Our starting design is a 91-residue minibinder that lays its C-terminal strand alongside a strand of its target, a HicA family toxin from a type II toxin-antitoxin system of Sphingobacterium sp. SGG-5. Every structure and outcome here comes from prediction, and none has been measured in a lab.

The target's sequence is: MISISQYNLDKIEALVENIGYKIRYEKGNFRTGACVLQHTKVIVVNKFSTLEIKINSLIQLIREFEINIKDLDEKQGQFYKSLLKEER

The binder starts as: MEVEKKGNTITIREDSGLIVEVTAEDNKIKIKVITDKSTKEMVVPISERLRKKGIDIENVKVSFPDVEGLDLVQVEIPTKDGRPMNHFVEL

Folding the sequences together gives this model.
């Protein structure tokens, strides 16, 4: 299980931005999810969710995505692989 | 809200007249949102990891979240062992 920290949230956000997602923090009553807004891939993050929920919801989305490892640098590729192995 | 299954498609008729169709295919899920003015479609690819996990479209949940500045339909698709897939369709 990845540790719940701002450092790890930042790494997760960098990963999803590197693969072409824009992150939008929005207020409201909703669960964090993915969409396409005017041809842009977007993850809409609930601004009021806890750090733990932010991290776990983003990891769940990352596991959903078809990510090509070749599109990631070595450091991000290793981080991504670690996220895929956590549910053992 | 009324829910109908026909084959691999789940149709949800919302009281406002909005219709959501969710169709499961081998490697993707199609989400179609039909209003009196438009039809919007989103295609969600299904990774091999997600296919092995299992997807339960029969229990799909549609809602209208309160998101400032955005007009969204939230579509939650349960998985067999855990947390649902959560996607938005912009109206």
């Amino acid at each position: 299980m990845i540790s719940i920290s701002q450092y790890n949230l930042d790494k997760i956000e960098a990963l999803v931005e590197n693969i072409g997602y824009k992150i939008r923090y929005e207020k409201g009553n909703f669960r964090t999810g993915a969409c396409v807004l005017q041809h842009t891939k977007v993850i809409v993050v609930n601004k009021f969710s806890t750090l733990e929920i932010k991290i776990n919801s983003l990891i769940q989305l990352i596991r959903e995505f078809e990510i090509n490892i070749k599109d990631l640098d070595e450091k991000q590729g290793q981080f991504y692989k670690s996220l895929l192995k956590e549910e053992r | 809200m009324e829910v109908e299954k026909k084959g691999n498609t789940i149709t949800i008729r919302e009281d406002s007249g909005l219709i959501v169709e969710v169709t499961a295919e081998d490697n993707k899920i199609k989400i179609k949102v039909i209003t009196d003015k438009s039809t919007k479609e989103m295609v969600v690819p299904i990774s091999e990891r997600l296919r092995k996990k299992g997807i339960d479209i029969e229990n799909v949940k549609v809602s209208f979240p309160d998101v400032e500045g955005l007009d969204l339909v939230q579509v939650e698709i349960p998985t067999k062992d855990g947390r649902p897939m959560n996607h938005f369709v912009e109206l």

In the middle of the interface, binder Asn86 and Phe88 pair backbones with target Ala34. On one side, a binder loop running through Pro65 and Leu70 lies over target Glu26, Phe30 and Leu37. On the other, binder Ser47, Arg49 and Leu50 meet the target helix bearing Arg63 and Glu64. Each trial modifies the best design so far, the current lead, and is judged against it.

Trial 1 combines P45K, R83T and F88I, and the result is a predicted loss. On the pairing strand, the binder's Phe88 ring rests against target Phe30, Gly33, Cys35 and Val44. Isoleucine no longer reaches Phe30, and the binder's loop loses backbone hydrogen bonds to target Lys27 and Asn29. Binder Thr83 gains hydrogen bonds to target Gln60, while Lys45 only grazes the target. The missing ring is a plausible cause, though it is not tested alone.

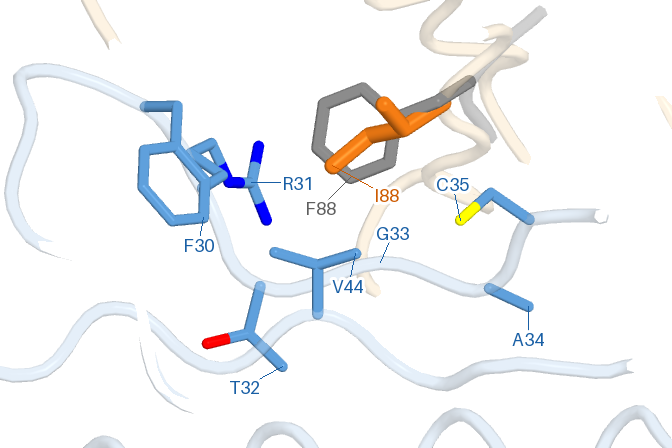
The F88I edit, with the old side chain in gray, the new in orange, and target residues including Phe30, Cys35 and Val44 in blue. Each close-up shows one of several predicted models, with close polar atoms joined by dashes; a bond that most other predictions lack is treated as absent in the text.

Trial 2 makes K53N, N86L and H87Q, which are predicted to destabilize the complex. The binder can no longer be placed reliably, so we have only the old contacts to go on. Its helix residue Lys53 has no lasting partner, but its Asn86 hydrogen-bonds to the backbone of target Arg31 and Thr32, and its His87 to target Ala34 and Glu64. A leucine side chain cannot form such bonds, which may contribute.

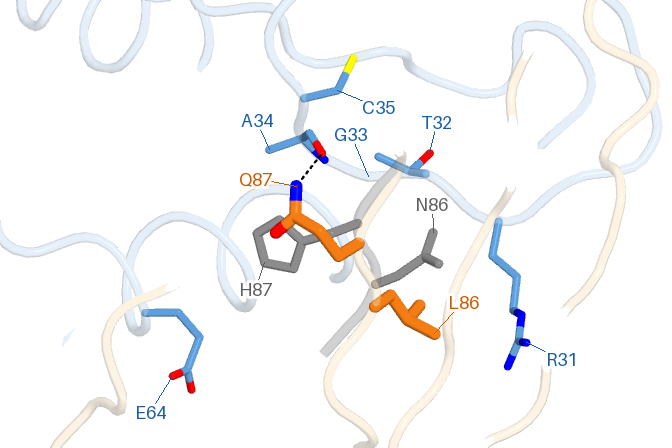
N86L and H87Q, with target Arg31 through Cys35 and Glu64.

With T39V, D66I and P84S in trial 3, the modelled interface improves. Binder position 39 has no steady target contact either way, and loop position 66 keeps its backbone bond to target Asn29. On the pairing strand, Ser84 retains proline's backbone bond to target Gln60 and adds a hydrogen bond to target Arg31. That new bond may help, but the edits arrive together, and all three pass into the current lead.

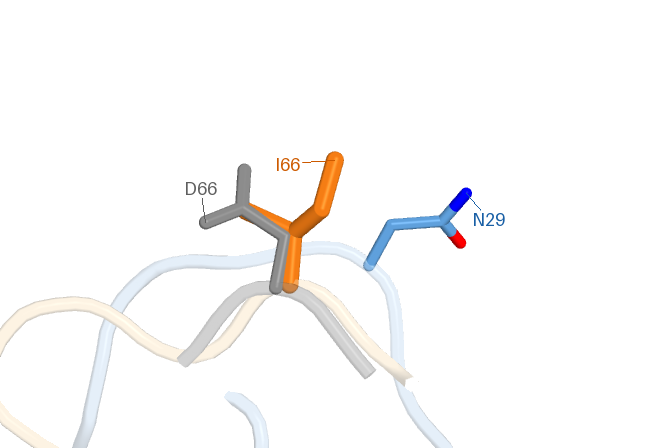
D66I beside target Asn29.

Trial 4 tests P45K alone, and the prediction is essentially unchanged. Proline on this binder strand has no steady partner, and lysine merely brushes target Glu64 and Glu66. Opposite charges are nearby, but no salt bridge forms, and the lead keeps proline.

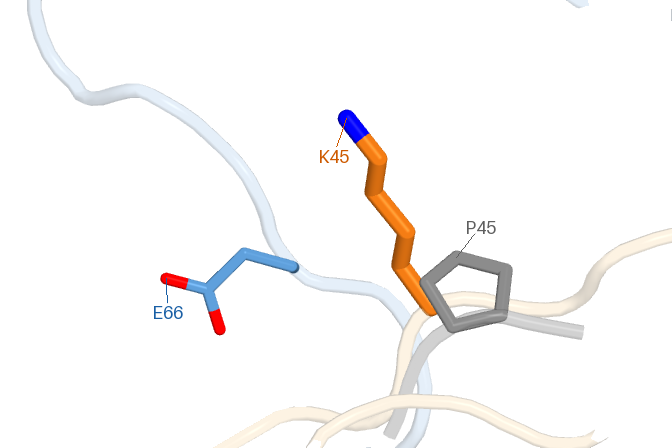
P45K with target Glu66.

Trial 5 brings the opposite charge, P45E, and gives neither a predicted gain nor a loss. Glutamate skims the same target glutamates, while binder Glu48 adds a backbone hydrogen bond to target Glu66. Since both charges are tolerated, position 45 seems peripheral. Proline stays.

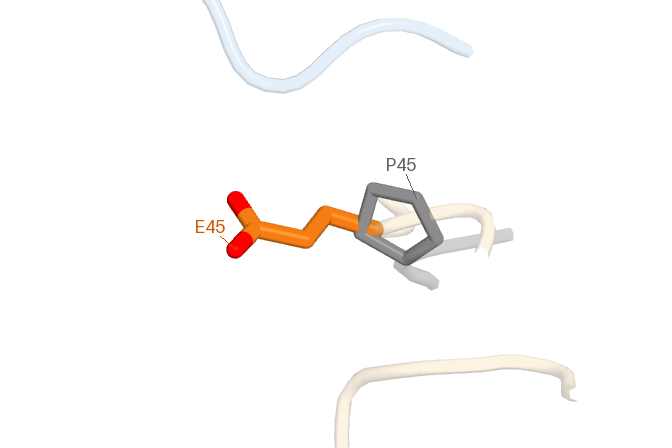
The P45E edit, with no target residue near enough to draw.

In trial 6, F88Y leaves the modelled interface about as good as before. Tyrosine still covers target Phe30, Gly33 and Cys35 and adds a hydrogen bond to the backbone of target Arg31. However, it gives up target Val44, and binder Pro65 comes away from target Phe30. It looks like an even trade, and phenylalanine remains.

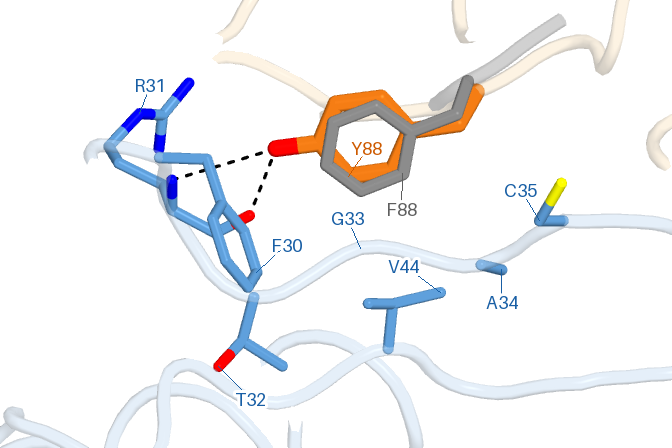
F88Y among target Phe30, Arg31, Cys35 and Val44.

Trial 7 introduces M42F, P65E and L70Y, for a large predicted loss. Binder strand residue 42 shifts from target Cys35 to Val36. In the binder's loop, Tyr70 keeps target Leu37 but trades Arg24 for Gln38, and Glu65 still touches target Phe30. The loop loses its backbone bonds to target Lys27 and Asn29, and its Glu68 ends up near the like-charged target Glu26. Added bulk and charge may be unseating the loop.

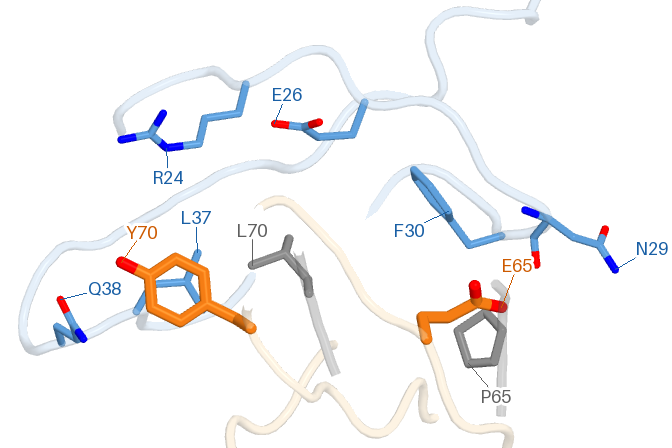
L70Y and P65E, with target Arg24, Glu26, Phe30, Leu37 and Gln38.

Under M42Y, E76R and R83A in trial 8, the modelled interface deteriorates. Binder Glu76, on a strand, forms a salt bridge with target Arg31, and arginine there sets positive against positive. Binder Tyr42 loses methionine's contact with target Cys35, and binder Asn86 loses its bonds to target Arg31 and Thr32. Alanine at binder position 83 removes a positive charge near target Arg63, but any relief appears to be outweighed.

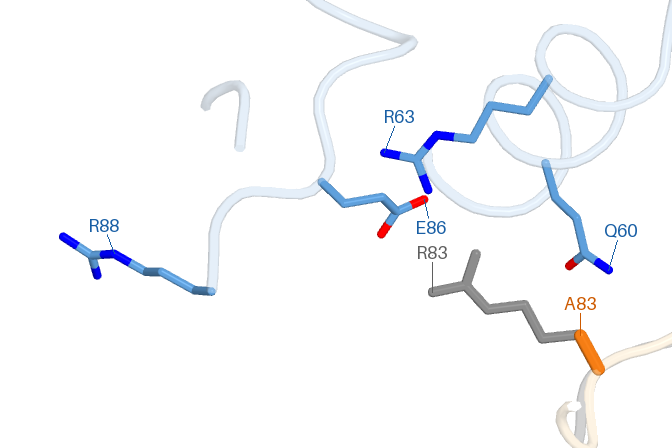
R83A, with target Gln60, Arg63, Glu86 and Arg88.

Trial 9 is the single edit R49Y, and it is predicted to stabilize the complex. In the current lead, this arginine on the binder's helix leans on target Leu84. Tyrosine instead lies against target Arg63 and Glu64, and binder Pro45 and His87 settle onto target Glu66 and Ala34, respectively. Long charged side chains have nonpolar stems, which probably make a good seat for a flat ring. Tyr49 is carried forward.

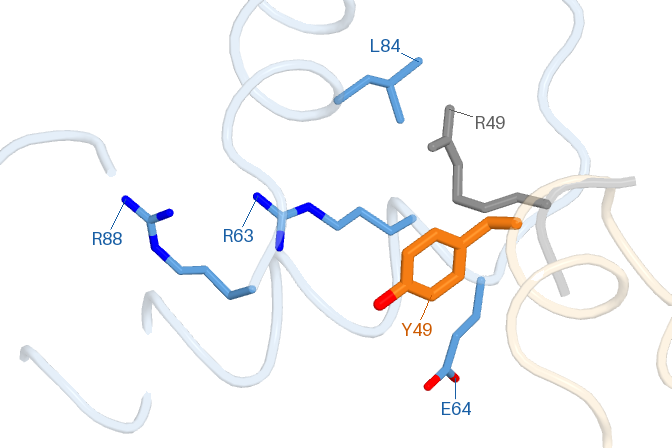
R49Y, with target Arg63, Glu64, Leu84 and Arg88.

Trial 10, E58S, makes no appreciable difference to the prediction. Neither residue at this binder loop position holds a contact with the target, so the lead stays as it is.

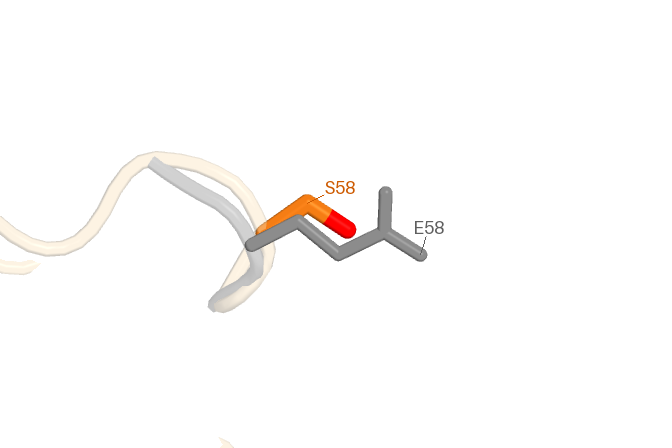
The E58S edit, with no target residue within drawing range.

Trial 11 groups S47Y, R83N and E90K, and we get a predicted loss. Binder Ser47, in the loop before the helix, hydrogen-bonds to the backbone of target Glu64. Tyrosine rests on target Phe65 and Glu66 but lacks that bond, perhaps because its hydroxyl sits much farther out. Binder Asn83 hardly reaches target Gln60, and binder Lys90 keeps the contact with target Leu37. The lost bond is a reasonable suspect, without being isolated.

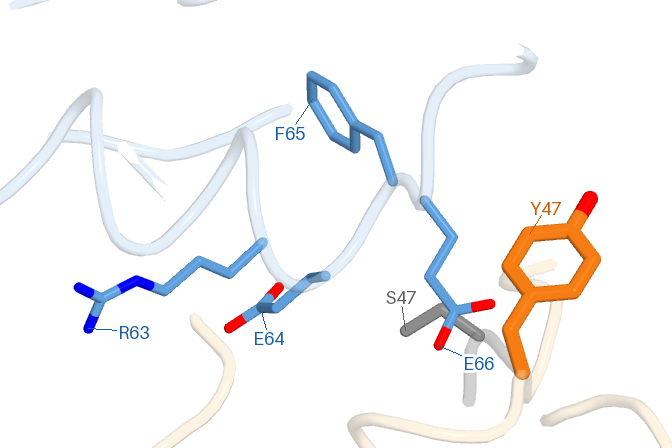
S47Y alongside target Arg63 through Glu66.

In trial 12, the edits are S47L, E76D and E90M, and the modelled interface deteriorates sharply. No dependable arrangement of the complex emerges, so new contacts cannot be read. Leucine lacks serine's hydroxyl for bonding to target Glu64, and the shorter aspartate may struggle to reach target Arg31. We cannot separate either from the change at binder position 90, beside target Leu37.

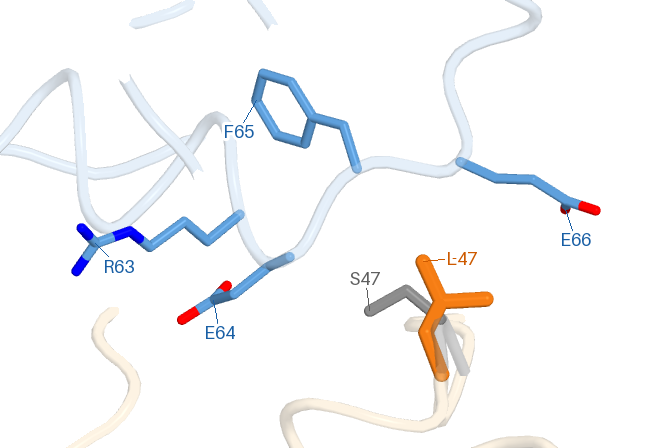
S47L, with target Arg63, Glu64, Phe65 and Glu66.

Trial 13 applies I66D, D81E and H87Y, a set predicted to destabilize the complex. Binder Asp66 keeps the backbone bond to target Asn29, loop position 81 stays without a steady partner, and binder Tyr87 touches target Ala34 as histidine does. The contacts do not explain this result.

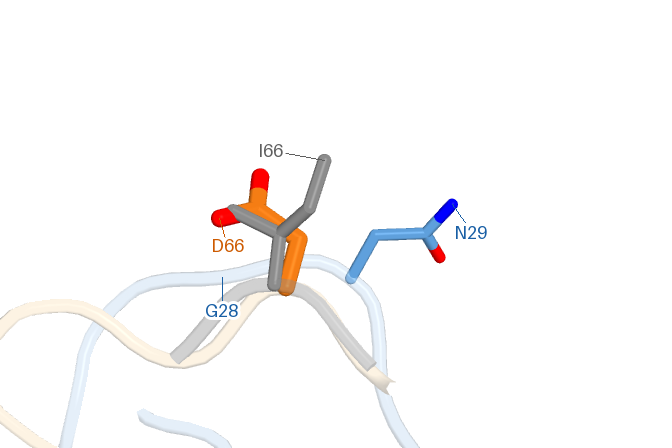
I66D near target Gly28 and Asn29.

Trial 14 puts together E14L, I66D and N86E, and yields a predicted gain. On the pairing strand, binder Glu86 gives up asparagine's bonds to the backbone of target Arg31 and Thr32. It instead lies against that arginine and forms a salt bridge with it, still pairing with target Ala34. Binder Gln74 also engages target Arg31, although binder Glu68 lets go of target Lys27. Binder Asp66 bonds to the backbone of target Asn29, and strand residue Leu14 has no steady target contact. Charge pairing is the likeliest explanation, but it is untested alone, and all three edits enter the current lead.

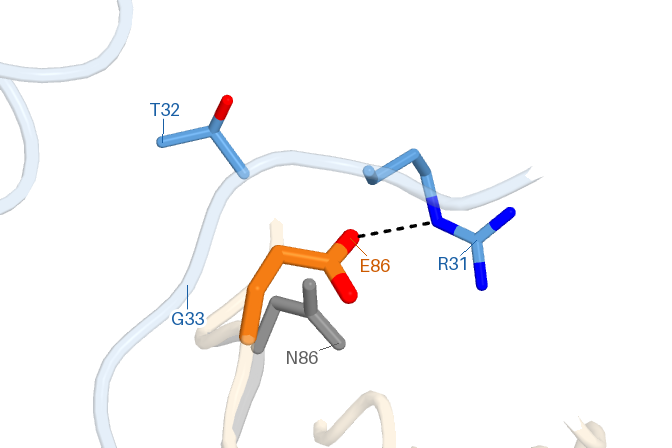
N86E beside target Arg31, Thr32 and Gly33.

With D26P, D36E and K40R, trial 15 gives a predicted loss. None of these binder positions, two in loops and one on a strand, holds a target contact before or after. Binder Lys53 slips off target Glu87, but the cause is unclear. An indirect effect on the binder's fold is possible.

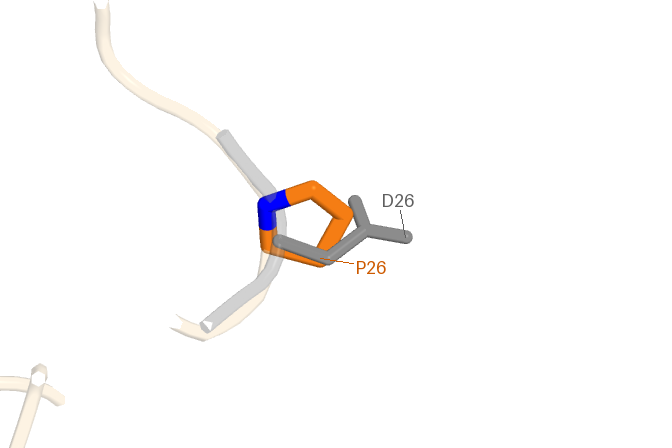
The D26P edit, with no target residue close enough to show.

Trial 16 makes Y49R, and the modelled interface deteriorates. Tyrosine here covers target Arg63, Glu64 and Glu87. Arginine touches target Arg63 and Leu84, bonds to the backbone of the former and forms a salt bridge with target Glu87. Yet it leaves target Glu64, and binder Pro45 loses target Glu66. As in trial 9, the ring's fit seems to count for more than anything arginine offers.

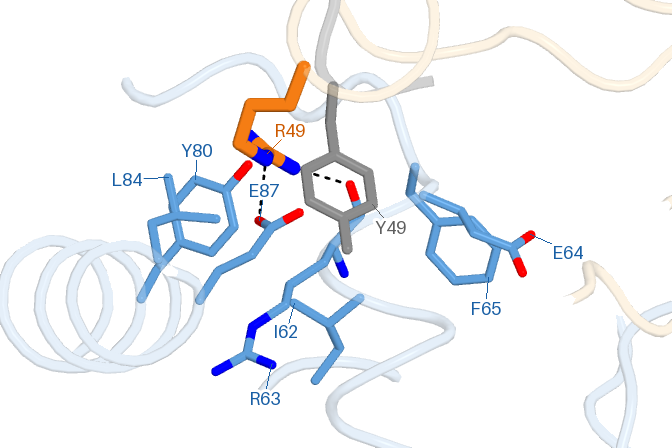
Y49R among target Arg63, Glu64, Leu84 and Glu87.

Trial 17 combines S47K, V67R and F88Y, which are predicted to destabilize the complex severely. The binder's placement becomes too uncertain to interpret. Lysine removes the hydroxyl facing target Glu64, and arginine replaces a compact loop valine nestled against target Glu26 and Phe30. Because F88Y alone is neutral in an earlier lead, suspicion falls mainly on the other two edits.

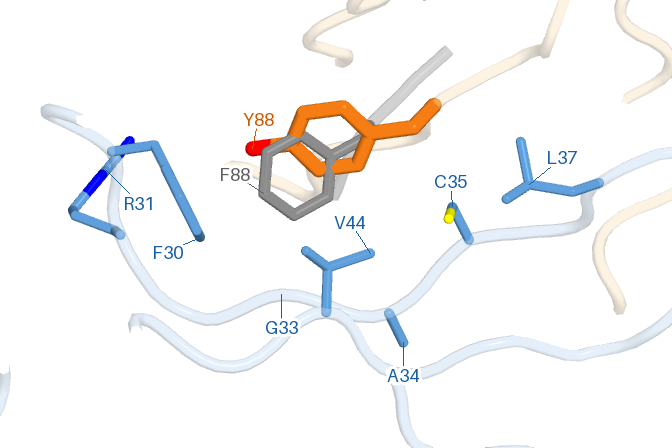
F88Y, with target Phe30, Cys35, Leu37 and Val44.

The best design overall is therefore the one from trial 14, a large predicted gain over the start, with a confidently modelled interface. It carries E14L, T39V, R49Y, P84S and N86E, with position 66 back to aspartate.

Its sequence is: MEVEKKGNTITIRLDSGLIVEVTAEDNKIKIKVITDKSVKEMVVPISEYLRKKGIDIENVKVSFPDVEGLDLVQVEIPTKDGRSMEHFVEL

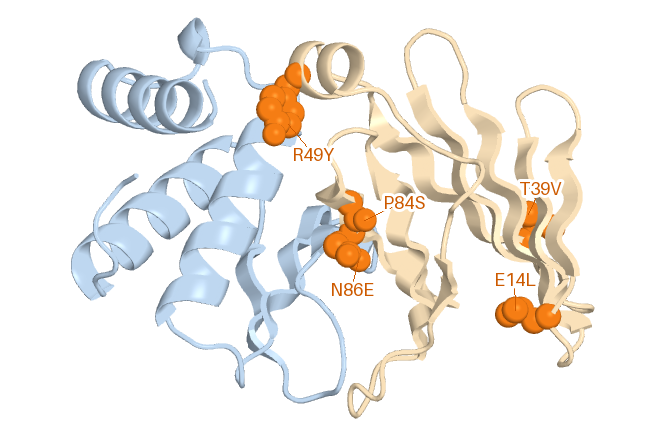
The final complex, with the target in pale blue, the binder in pale orange, and side chains that differ from the start as orange spheres.

So what does this target want? The predictions favor a binder strand paired with target Ala34, with an aromatic ring at binder position 88 over target Phe30 and Cys35. Around target Arg31, they favor glutamates at binder positions 76 and 86, supported by Gln74. Against the target helix, they prefer tyrosine to arginine at binder position 49, the clearest lesson because it is tested alone in both directions.

The remaining evidence comes from grouped edits and is less certain. It favors keeping the binder's small, hydrogen-bonding Ser47, its flexible Met42 against target Cys35, and its nonpolar Pro65, Val67 and Leu70 along the loop. The predictions lean against bulky side chains at position 47, rings at 42, added bulk or charge at those nonpolar loop positions, and a positive charge facing target Arg31.